Designing a nanobody against a Lacticaseibacillus winged helix-turn-helix regulator

The binder covers two helical stretches of its target, a winged helix-turn-helix transcriptional regulator from Lacticaseibacillus, and the loop that joins them. This surface mixes methionines and small hydrophobic residues with charged and polar groups.

Target sequence: MAYSSAQQEALKEFKQDIGHLNALSNTNRQRLIMMLGAAKNNSGVKVSDLADAIGLSQPATSHHLKRLKDIGMVASRHEGNMIYYYLTLDDTIARLERLASALRRQTEEYETGESQDS

Starting nanobody: DVQLQESGGGSVQAGGSLTLSCTASGLSSGFLMSGWYRQAPGKERELIATIMFDGQTFYKDSVQGRFIITRDNTGDNTKSTVTLQMNRLKPEDTAVYYCNTLDRSSGRMTWGQGTRVTVSS

Here is the predicted structure of the unmutated complex.
Amino acid sequence: MAYSSAQQEALKEFKQDIGHLNALSNTNRQRLIMMLGAAKNNSGVKVSDLADAIGLSQPATSHHLKRLKDIGMVASRHEGNMIYYYLTLDDTIARLERLASALRRQTEEYETGESQDS
Amino acid sequence: DVQLQESGGGSVQAGGSLTLSCTASGLSSGFLMSGWYRQAPGKERELIATIMFDGQTFYKDSVQGRFIITRDNTGDNTKSTVTLQMNRLKPEDTAVYYCNTLDRSSGRMTWGQGTRVTVSS
């Protein structure tokens, strides 16, 4: 099966963003993102406070935060023996916007009956 | 600085209900999370319920369905009351109950002084 240019773009964006989509699909990670986004301090939020807020153990919470950190959705800083997390969503937002644009172009191509690119 | 005032503890027979209140004052722009913890004699303090800034809640399995955590929604971000409605109380719920509040702007956690709950069989 041959894909159009718009279909190829959409498929490329899905493949590039699968890690980010998978990270966002988990309810605990969604709650962590929401809590970090609501914090009004530049220092971030301690892991122990995040764990208490979502009702998980500190190791389980750290595991979720590492998943988010590995794909660039959050960053950490150390202050003494405490670890604080904060959001770094700019790249993730850009990726989601590109995916949405690619899907929109695919939908527009179908509606106009535009032929497949080679 | 944030100050917490807890109230509502006391003695009740098994199957009864109690309502605990935690009033925070001196918040900067509300709380990020607030929670109720308890400590039974000879045991470590345990988290039993939390409520987040957006109203989402968590309950420990042993209290799920019996305890309800709620917050006021007066719109005054410098003051907040979080309430724990405790129903169908069991002797195992006997403990000192503590609330805490994480100030949204400062990131500081403040703890209440504790209020005793005794459930007799």

Residues are numbered sequentially along each chain, without an antibody numbering scheme. The site takes in target R31, M34, M35 and A38 on one helix, the loop from A39 to V45, the helical residues from D49 to I54, and G55 just beyond. Every structure and outcome here is computed, and none is measured. Substitutions are always in the binder, and each mutant is made from and compared with the incumbent, the best design so far.

Mutant 1. L32Y replaces a CDR1 leucine resting against target M35, A38, A39 and V45, while G107R replaces a CDR3 glycine that grazes target N41. Do they push predicted affinity up or down? Prediction: Down, by a long way. The model cannot place this binder reliably. Tyrosine may be too large for the hydrophobic patch, or arginine may crowd the target loop, but the pair does not separate these possibilities.

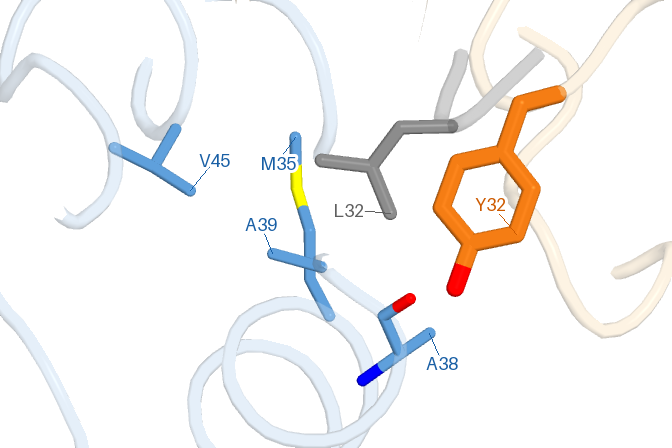
L32Y, overlaid on the earlier pose beside target M35, A38, A39 and V45, with the old side chain gray, the new one orange and target residues blue. Only one of the repeated predictions is pictured each time, with dashes for its possible hydrogen bonds; the text goes by what most predictions agree on, which may be fewer bonds.

Mutant 2. Binder Q56 in CDR2 lightly brushes target R31. Binder R104 in CDR3 lies against target A38 and K40 and hydrogen-bonds to both backbones, despite sharing the lysine's positive charge. If we introduce Q56G and R104Y, should we expect improvement? Prediction: No, expect a steep decline. No dependable binding arrangement emerges. A rigid ring may substitute poorly for arginine's flexible reach, although glycine could also unsettle CDR2.

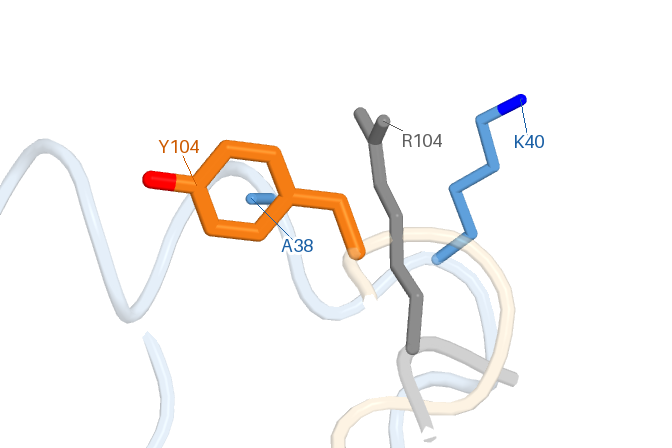
R104Y beside target A38 and K40.

Mutant 3. Binder M52 in CDR2 leans on target M35, and binder S105 in CDR3 skims target K40 and N41. In the model, do M52F and S105D tighten or loosen the complex? Prediction: Neither; it fares about the same. The phenylalanine reaches target R31 as well as M35, and the aspartate rests against target K40 without forming a salt bridge. Meanwhile, binder M33 and L47 lose touch with target D52. Both new side chains seem to fit without a net benefit, and neither is kept.

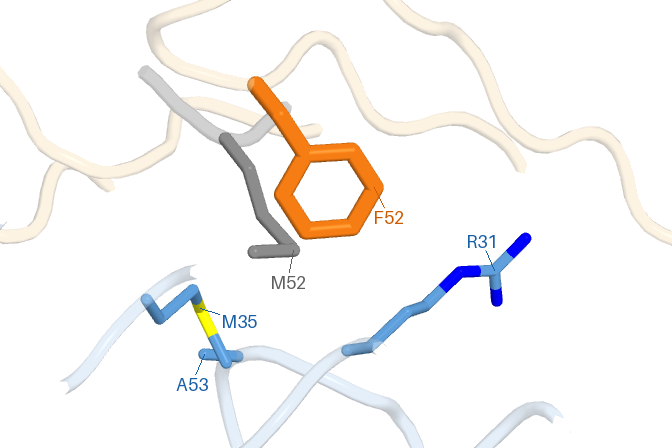
M52F among target R31, M35 and A53.

Mutant 4. Binder T50 in CDR2 hydrogen-bonds to the backbone of target A53. Rate T50Y: does it help, hurt or leave predicted binding alone? Prediction: It hurts. Tyrosine gains packing against target I54 but gives up the hydrogen bond. A short side chain probably holds its hydroxyl at the right distance from this helix end, whereas tyrosine carries it too far out.

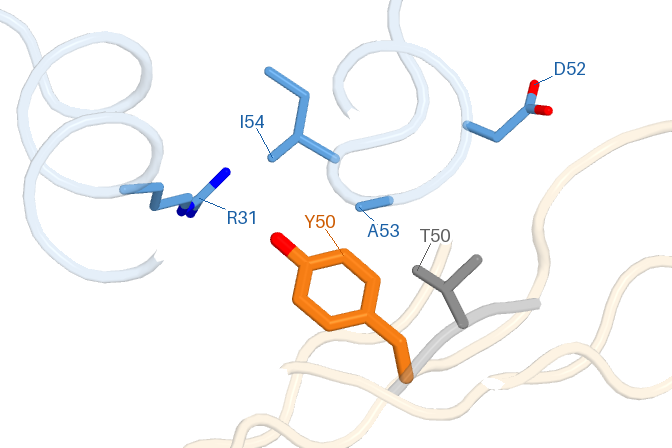
T50Y near target R31, D52, A53 and I54.

Mutant 5. Binder F58 in CDR2 sits against target G55, and binder R104 holds target A38 and K40. Would F58M with R104Q disrupt modelled binding? Prediction: No, binding looks undisturbed. Methionine touches target I54 and G55. Glutamine preserves the hydrogen bonds to both backbones and removes the like-charge pairing with target K40. This suggests that hydrogen bonding matters more than positive charge at binder position 104. With no clear gain, the incumbent stays.

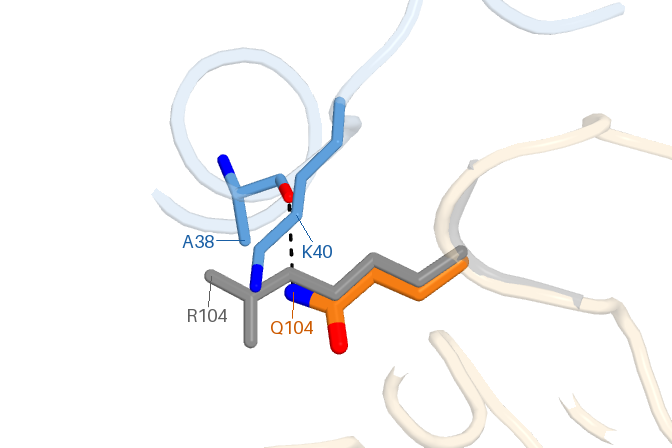
R104Q beside target A38 and K40.

Mutant 6. L32Y again replaces the leucine against target M35, A38, A39 and V45, now alongside T57D, at a CDR2 threonine in faint contact with target R31. Should this mutant be considered a downgrade? Prediction: Yes, a severe one. The model again finds no convincing complex. Two such results with different partners cast suspicion on a bulky ring at binder position 32, though neither tests it alone.

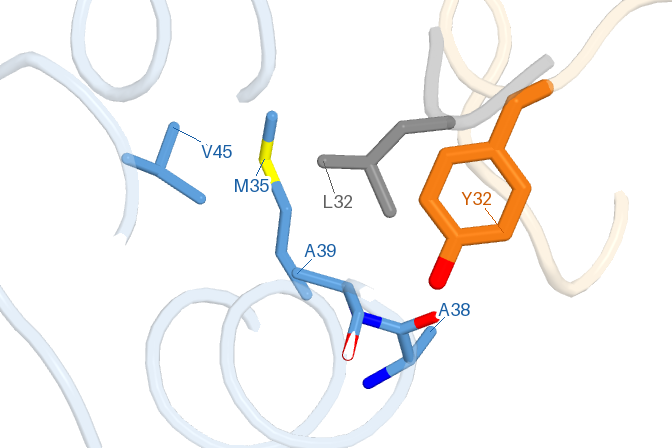
L32Y, overlaid on the earlier pose, with target M35, A38, A39 and V45.

Mutant 7. T50S trims the threonine bonded to the backbone of target A53, and G107N adds a side chain to the glycine at the edge of target N41. Does predicted affinity go up or down? Prediction: Up. Serine hydrogen-bonds to the backbones of target D52 and A53. Asparagine hydrogen-bonds to target N41, S43 and the backbone of G44, so its compact amide appears well matched to this polar loop. Either substitution could supply the gain, and both pass into the new incumbent.

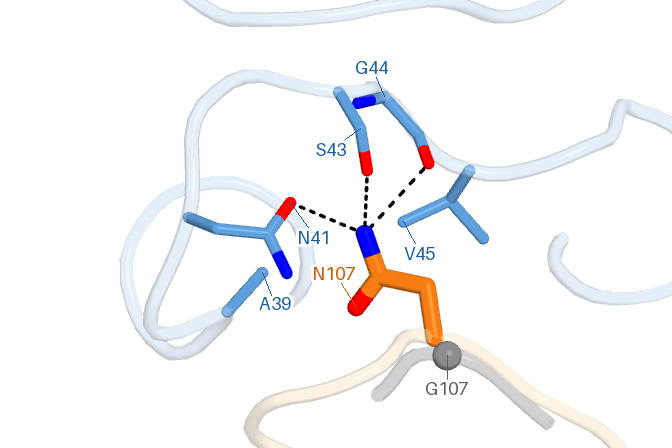
G107N beside target A39, N41, S43, G44 and V45.

Mutant 8. Binder F53 in CDR2 covers target M34 and A38. If we introduce F53S, should we expect improvement? Prediction: No, expect a large decline. Serine loses target M34 and only just reaches A38. A small polar group probably leaves this hydrophobic helix face poorly covered.

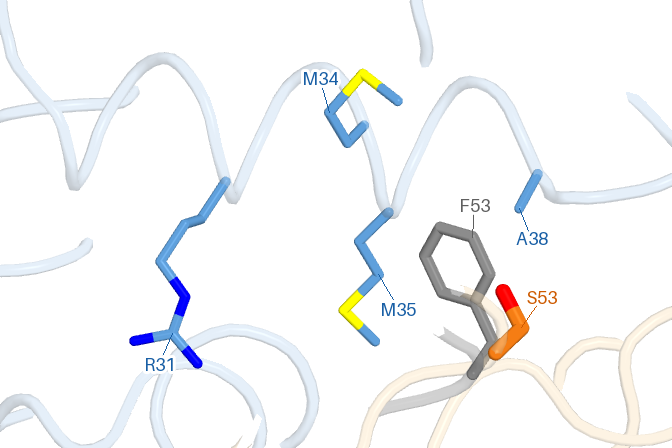
F53S facing target R31, M34, M35 and A38.

Mutant 9. In the incumbent, binder Q56 rests against target R31. Does Q56D tighten or loosen the modelled complex? Prediction: It tightens the complex. The aspartate makes no steady target contact, so its own contacts do not explain the result. Longer-range attraction to target R31 is one possibility. Elsewhere, binder L47 meets target G55, binder L102 meets target V45, and binder Y37 moves its hydrogen bond to the backbone of target D52. Q56D is carried forward.

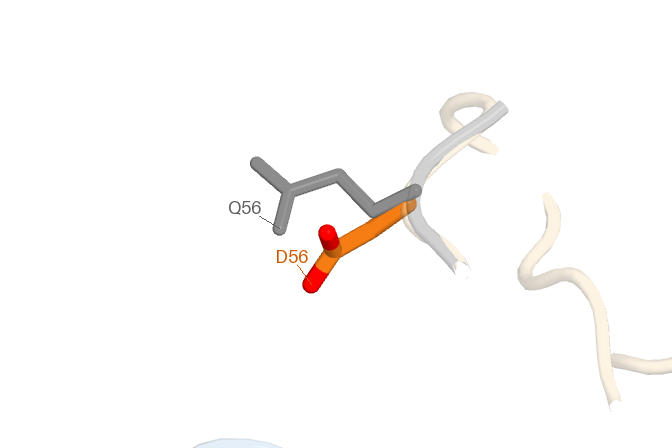
Q56D, with the old binder overlaid on the new pose and no target residue near enough to draw.

Mutant 10. Binder S29 in CDR1 has only glancing contact with target K40, as does binder D54 in CDR2 with target M34. Rate S29Y with D54S: helpful, harmful or neutral? Prediction: Very harmful. The binder's placement becomes uncertain, which such light original contacts do not explain. Tyrosine might crowd the target loop, or losing the aspartate might alter the shape of CDR2.

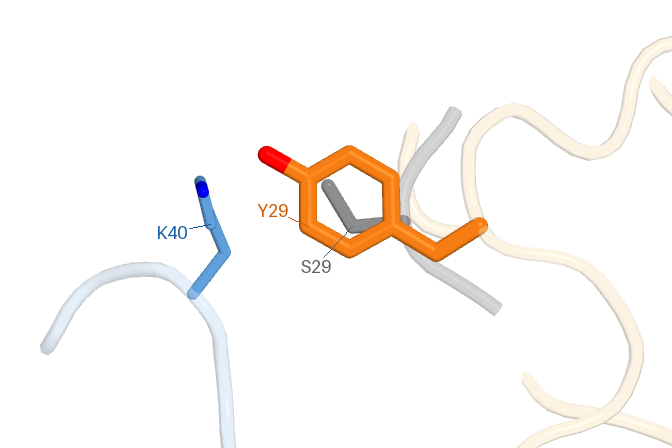
S29Y, overlaid on the earlier pose, near target K40.

Mutant 11. Binder M52 touches target M35. Binder R104 runs along target A38, A39 and K40, hydrogen-bonding to the backbones of A38 and K40. Would M52L with R104E disrupt modelled binding? Prediction: Yes, badly. Leucine contacts target M35 and A53, and glutamate forms a salt bridge with target K40 but loses the hydrogen bond to A38. Unlike arginine or glutamine, charged glutamate cannot donate to a backbone carbonyl. That loss may outweigh the salt bridge, though the leucine could share the blame.

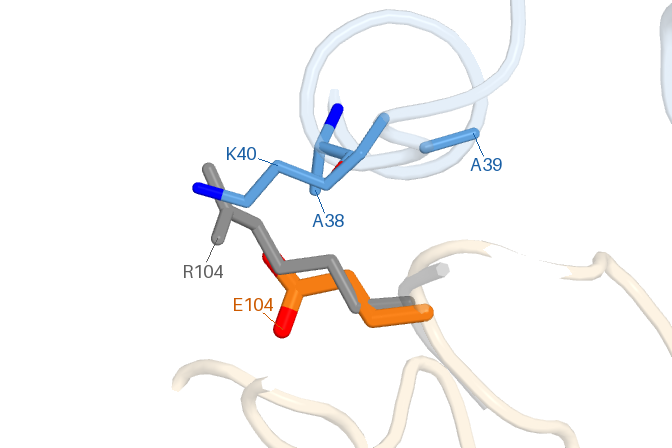
R104E beside target A38, A39 and K40.

Mutant 12. L32V shortens the leucine now resting on target A38 and A39, and R104M replaces the arginine bonded to the backbones of target A38 and K40. Is this a downgrade from the incumbent? Prediction: Yes, a large one. The model settles on no trustworthy arrangement. Valine may fall short of the hydrophobic patch, and methionine has no side-chain hydrogen bond donor for target A38. Either could be responsible.

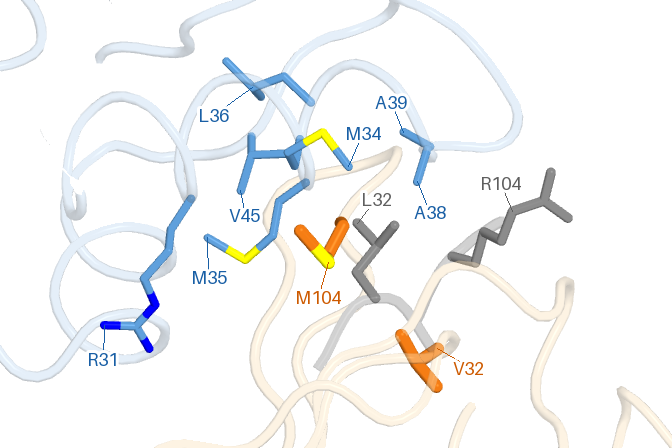
L32V and R104M, overlaid on the earlier pose, near target M35, A38, A39 and V45.

Mutant 13. L32M alone replaces the leucine against target A38 and A39. Does it push predicted affinity up or down? Prediction: Neither direction, it seems. Methionine touches target M35, A38, A39 and V45, while binder F53 loses target M34 and binder M109 loses its backbone hydrogen bond to target D49. The patch apparently accepts a flexible hydrophobic side chain of about leucine's size. The incumbent keeps its leucine.

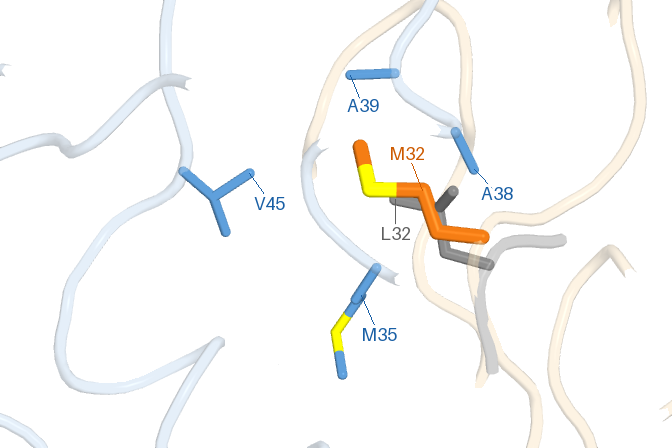
L32M among target M35, A38, A39 and V45.

Mutant 14. Binder S29 lies at the fringe of target K40. If we introduce S29G, should we expect improvement? Prediction: No, expect a decline. Glycine keeps the same faint contact, so the contacts offer no explanation. It may make CDR1 too flexible, or remove a hydroxyl that occasionally engages the lysine.

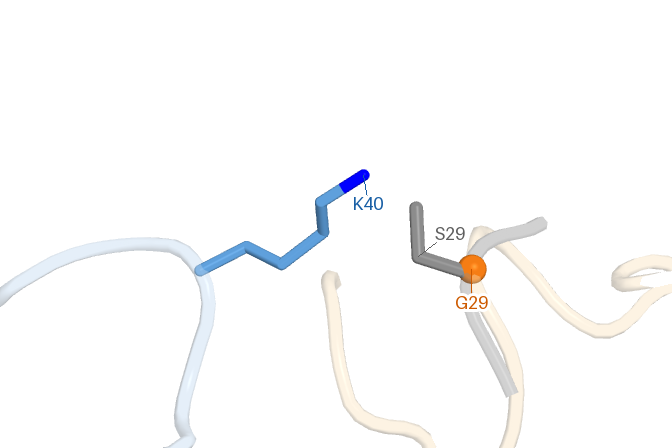
S29G near target K40.

Mutant 15. Binder M52 rests on target M35, and its neighbour F53 on target M34 and A38. In the model, do M52Y and F53V tighten or loosen the complex? Prediction: They tighten it. Tyrosine lies against target R31 and M35 and hydrogen-bonds to the backbone of target A53, a bond that phenylalanine could not offer. Valine keeps a hydrophobic contact with target A38. Binder D56 now forms a salt bridge with target R31, and the backbone of binder T57 hydrogen-bonds to the same arginine. The pair may let CDR2 seat better, though neither substitution can be credited separately. Both join the incumbent.

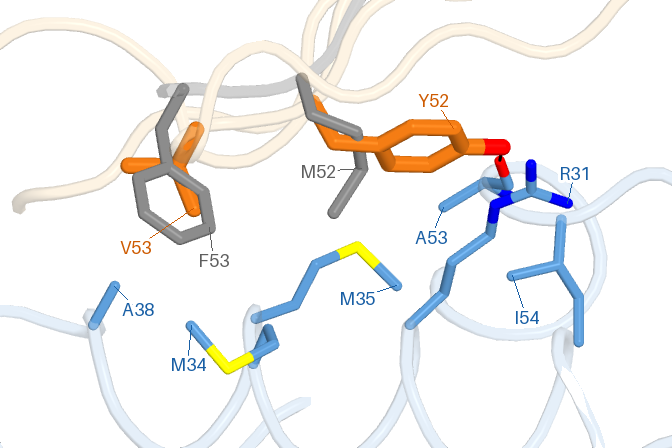
M52Y and F53V among target R31, M34, M35, A38, A53 and I54.

Mutant 16. Binder Y52 packs against target R31 and M35 and bonds to the backbone of target A53, while binder D56 pairs with target R31. Rate Y52M with D56Q: helpful, harmful or neutral? Prediction: Strongly harmful. Methionine retains the packing but loses the hydrogen bond, and glutamine hardly reaches the arginine. Binder V53 also loses target A38. The lost polar links probably help hold CDR2 in place, although their individual shares are unknown.

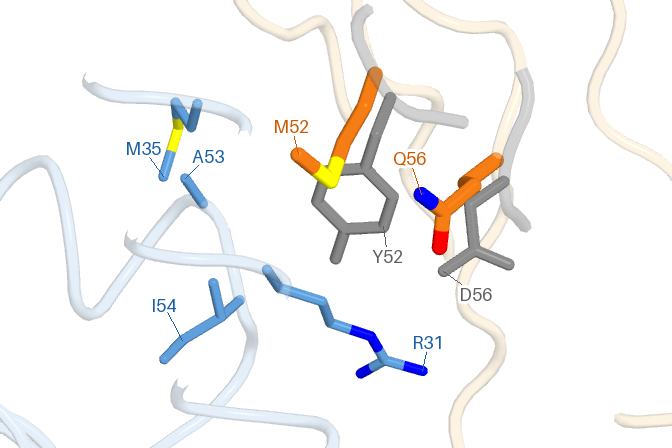
Y52M and D56Q near target R31, M35, A53 and I54.

Mutant 17. In the incumbent, binder S29 hydrogen-bonds to target K40, and binder S105 makes a backbone hydrogen bond with target N41. Would S29T with S105T disrupt modelled binding? Prediction: No, binding looks about the same. Binder T29 trades the hydrogen bond for packing against the lysine, and binder T105 keeps the backbone link. There seems to be room for the extra methyl groups but little to gain, so the incumbent stands.

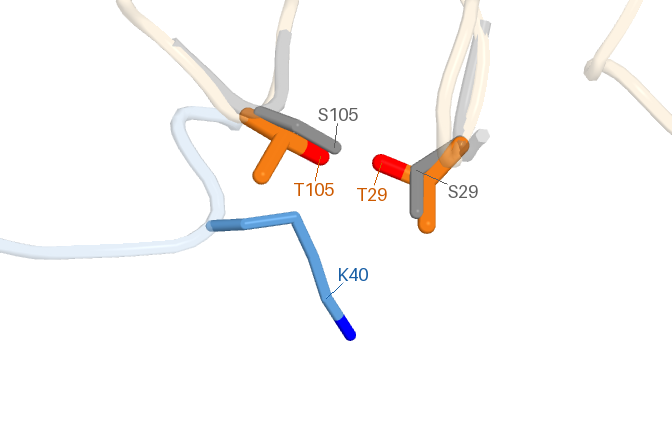
S29T and S105T, with target K40.

The best design overall is mutant 15, carrying T50S, M52Y, F53V, Q56D and G107N. It is predicted to bind far better than the starting nanobody, and its interface is modelled with confidence.

Final nanobody: DVQLQESGGGSVQAGGSLTLSCTASGLSSGFLMSGWYRQAPGKERELIASIYVDGDTFYKDSVQGRFIITRDNTGDNTKSTVTLQMNRLKPEDTAVYYCNTLDRSSNRMTWGQGTRVTVSS

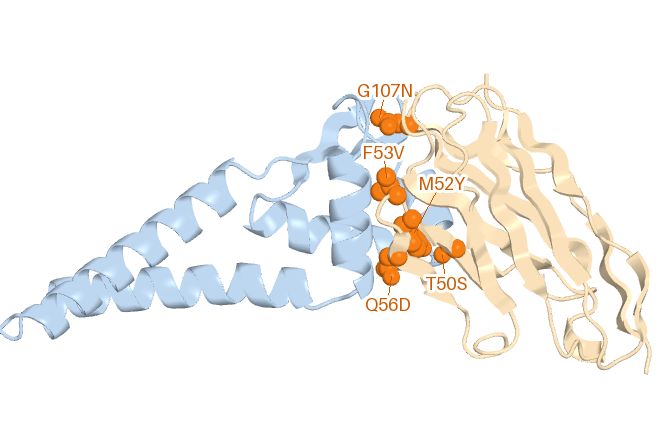
The final complex, with the target pale blue, the binder pale orange and side chains that differ from the start shown as orange spheres.

For the hydrophobic patch around target M35, A38 and A39, the predictions favor leucine or methionine at binder position 32, with a hydrophobic residue at 53: phenylalanine, or valine when accompanied by Y52. Around target R31 and the helix end at A53, they favor tyrosine at binder position 52, aspartate at 56 and a small hydroxyl-bearing residue at 50. Along the target loop, they favor asparagine at binder position 107, selected together with S50, and a long hydrogen bond donor such as arginine or glutamine at 104. Serine or threonine suits binder positions 29 and 105. Binder Y37, L47, M109 and W111, never varied here, complete the contact from target D49 to G55.

The predictions argue most directly against serine at binder position 53, tyrosine at 50 and glycine at 29. Tyrosine or valine at 32, and tyrosine, methionine or glutamate at 104, are also best avoided, though that evidence comes only from paired substitutions. Overall, they favor a binder that covers the hydrophobic patch without crowding it and keeps its hydrogen bonds to the target's exposed backbone.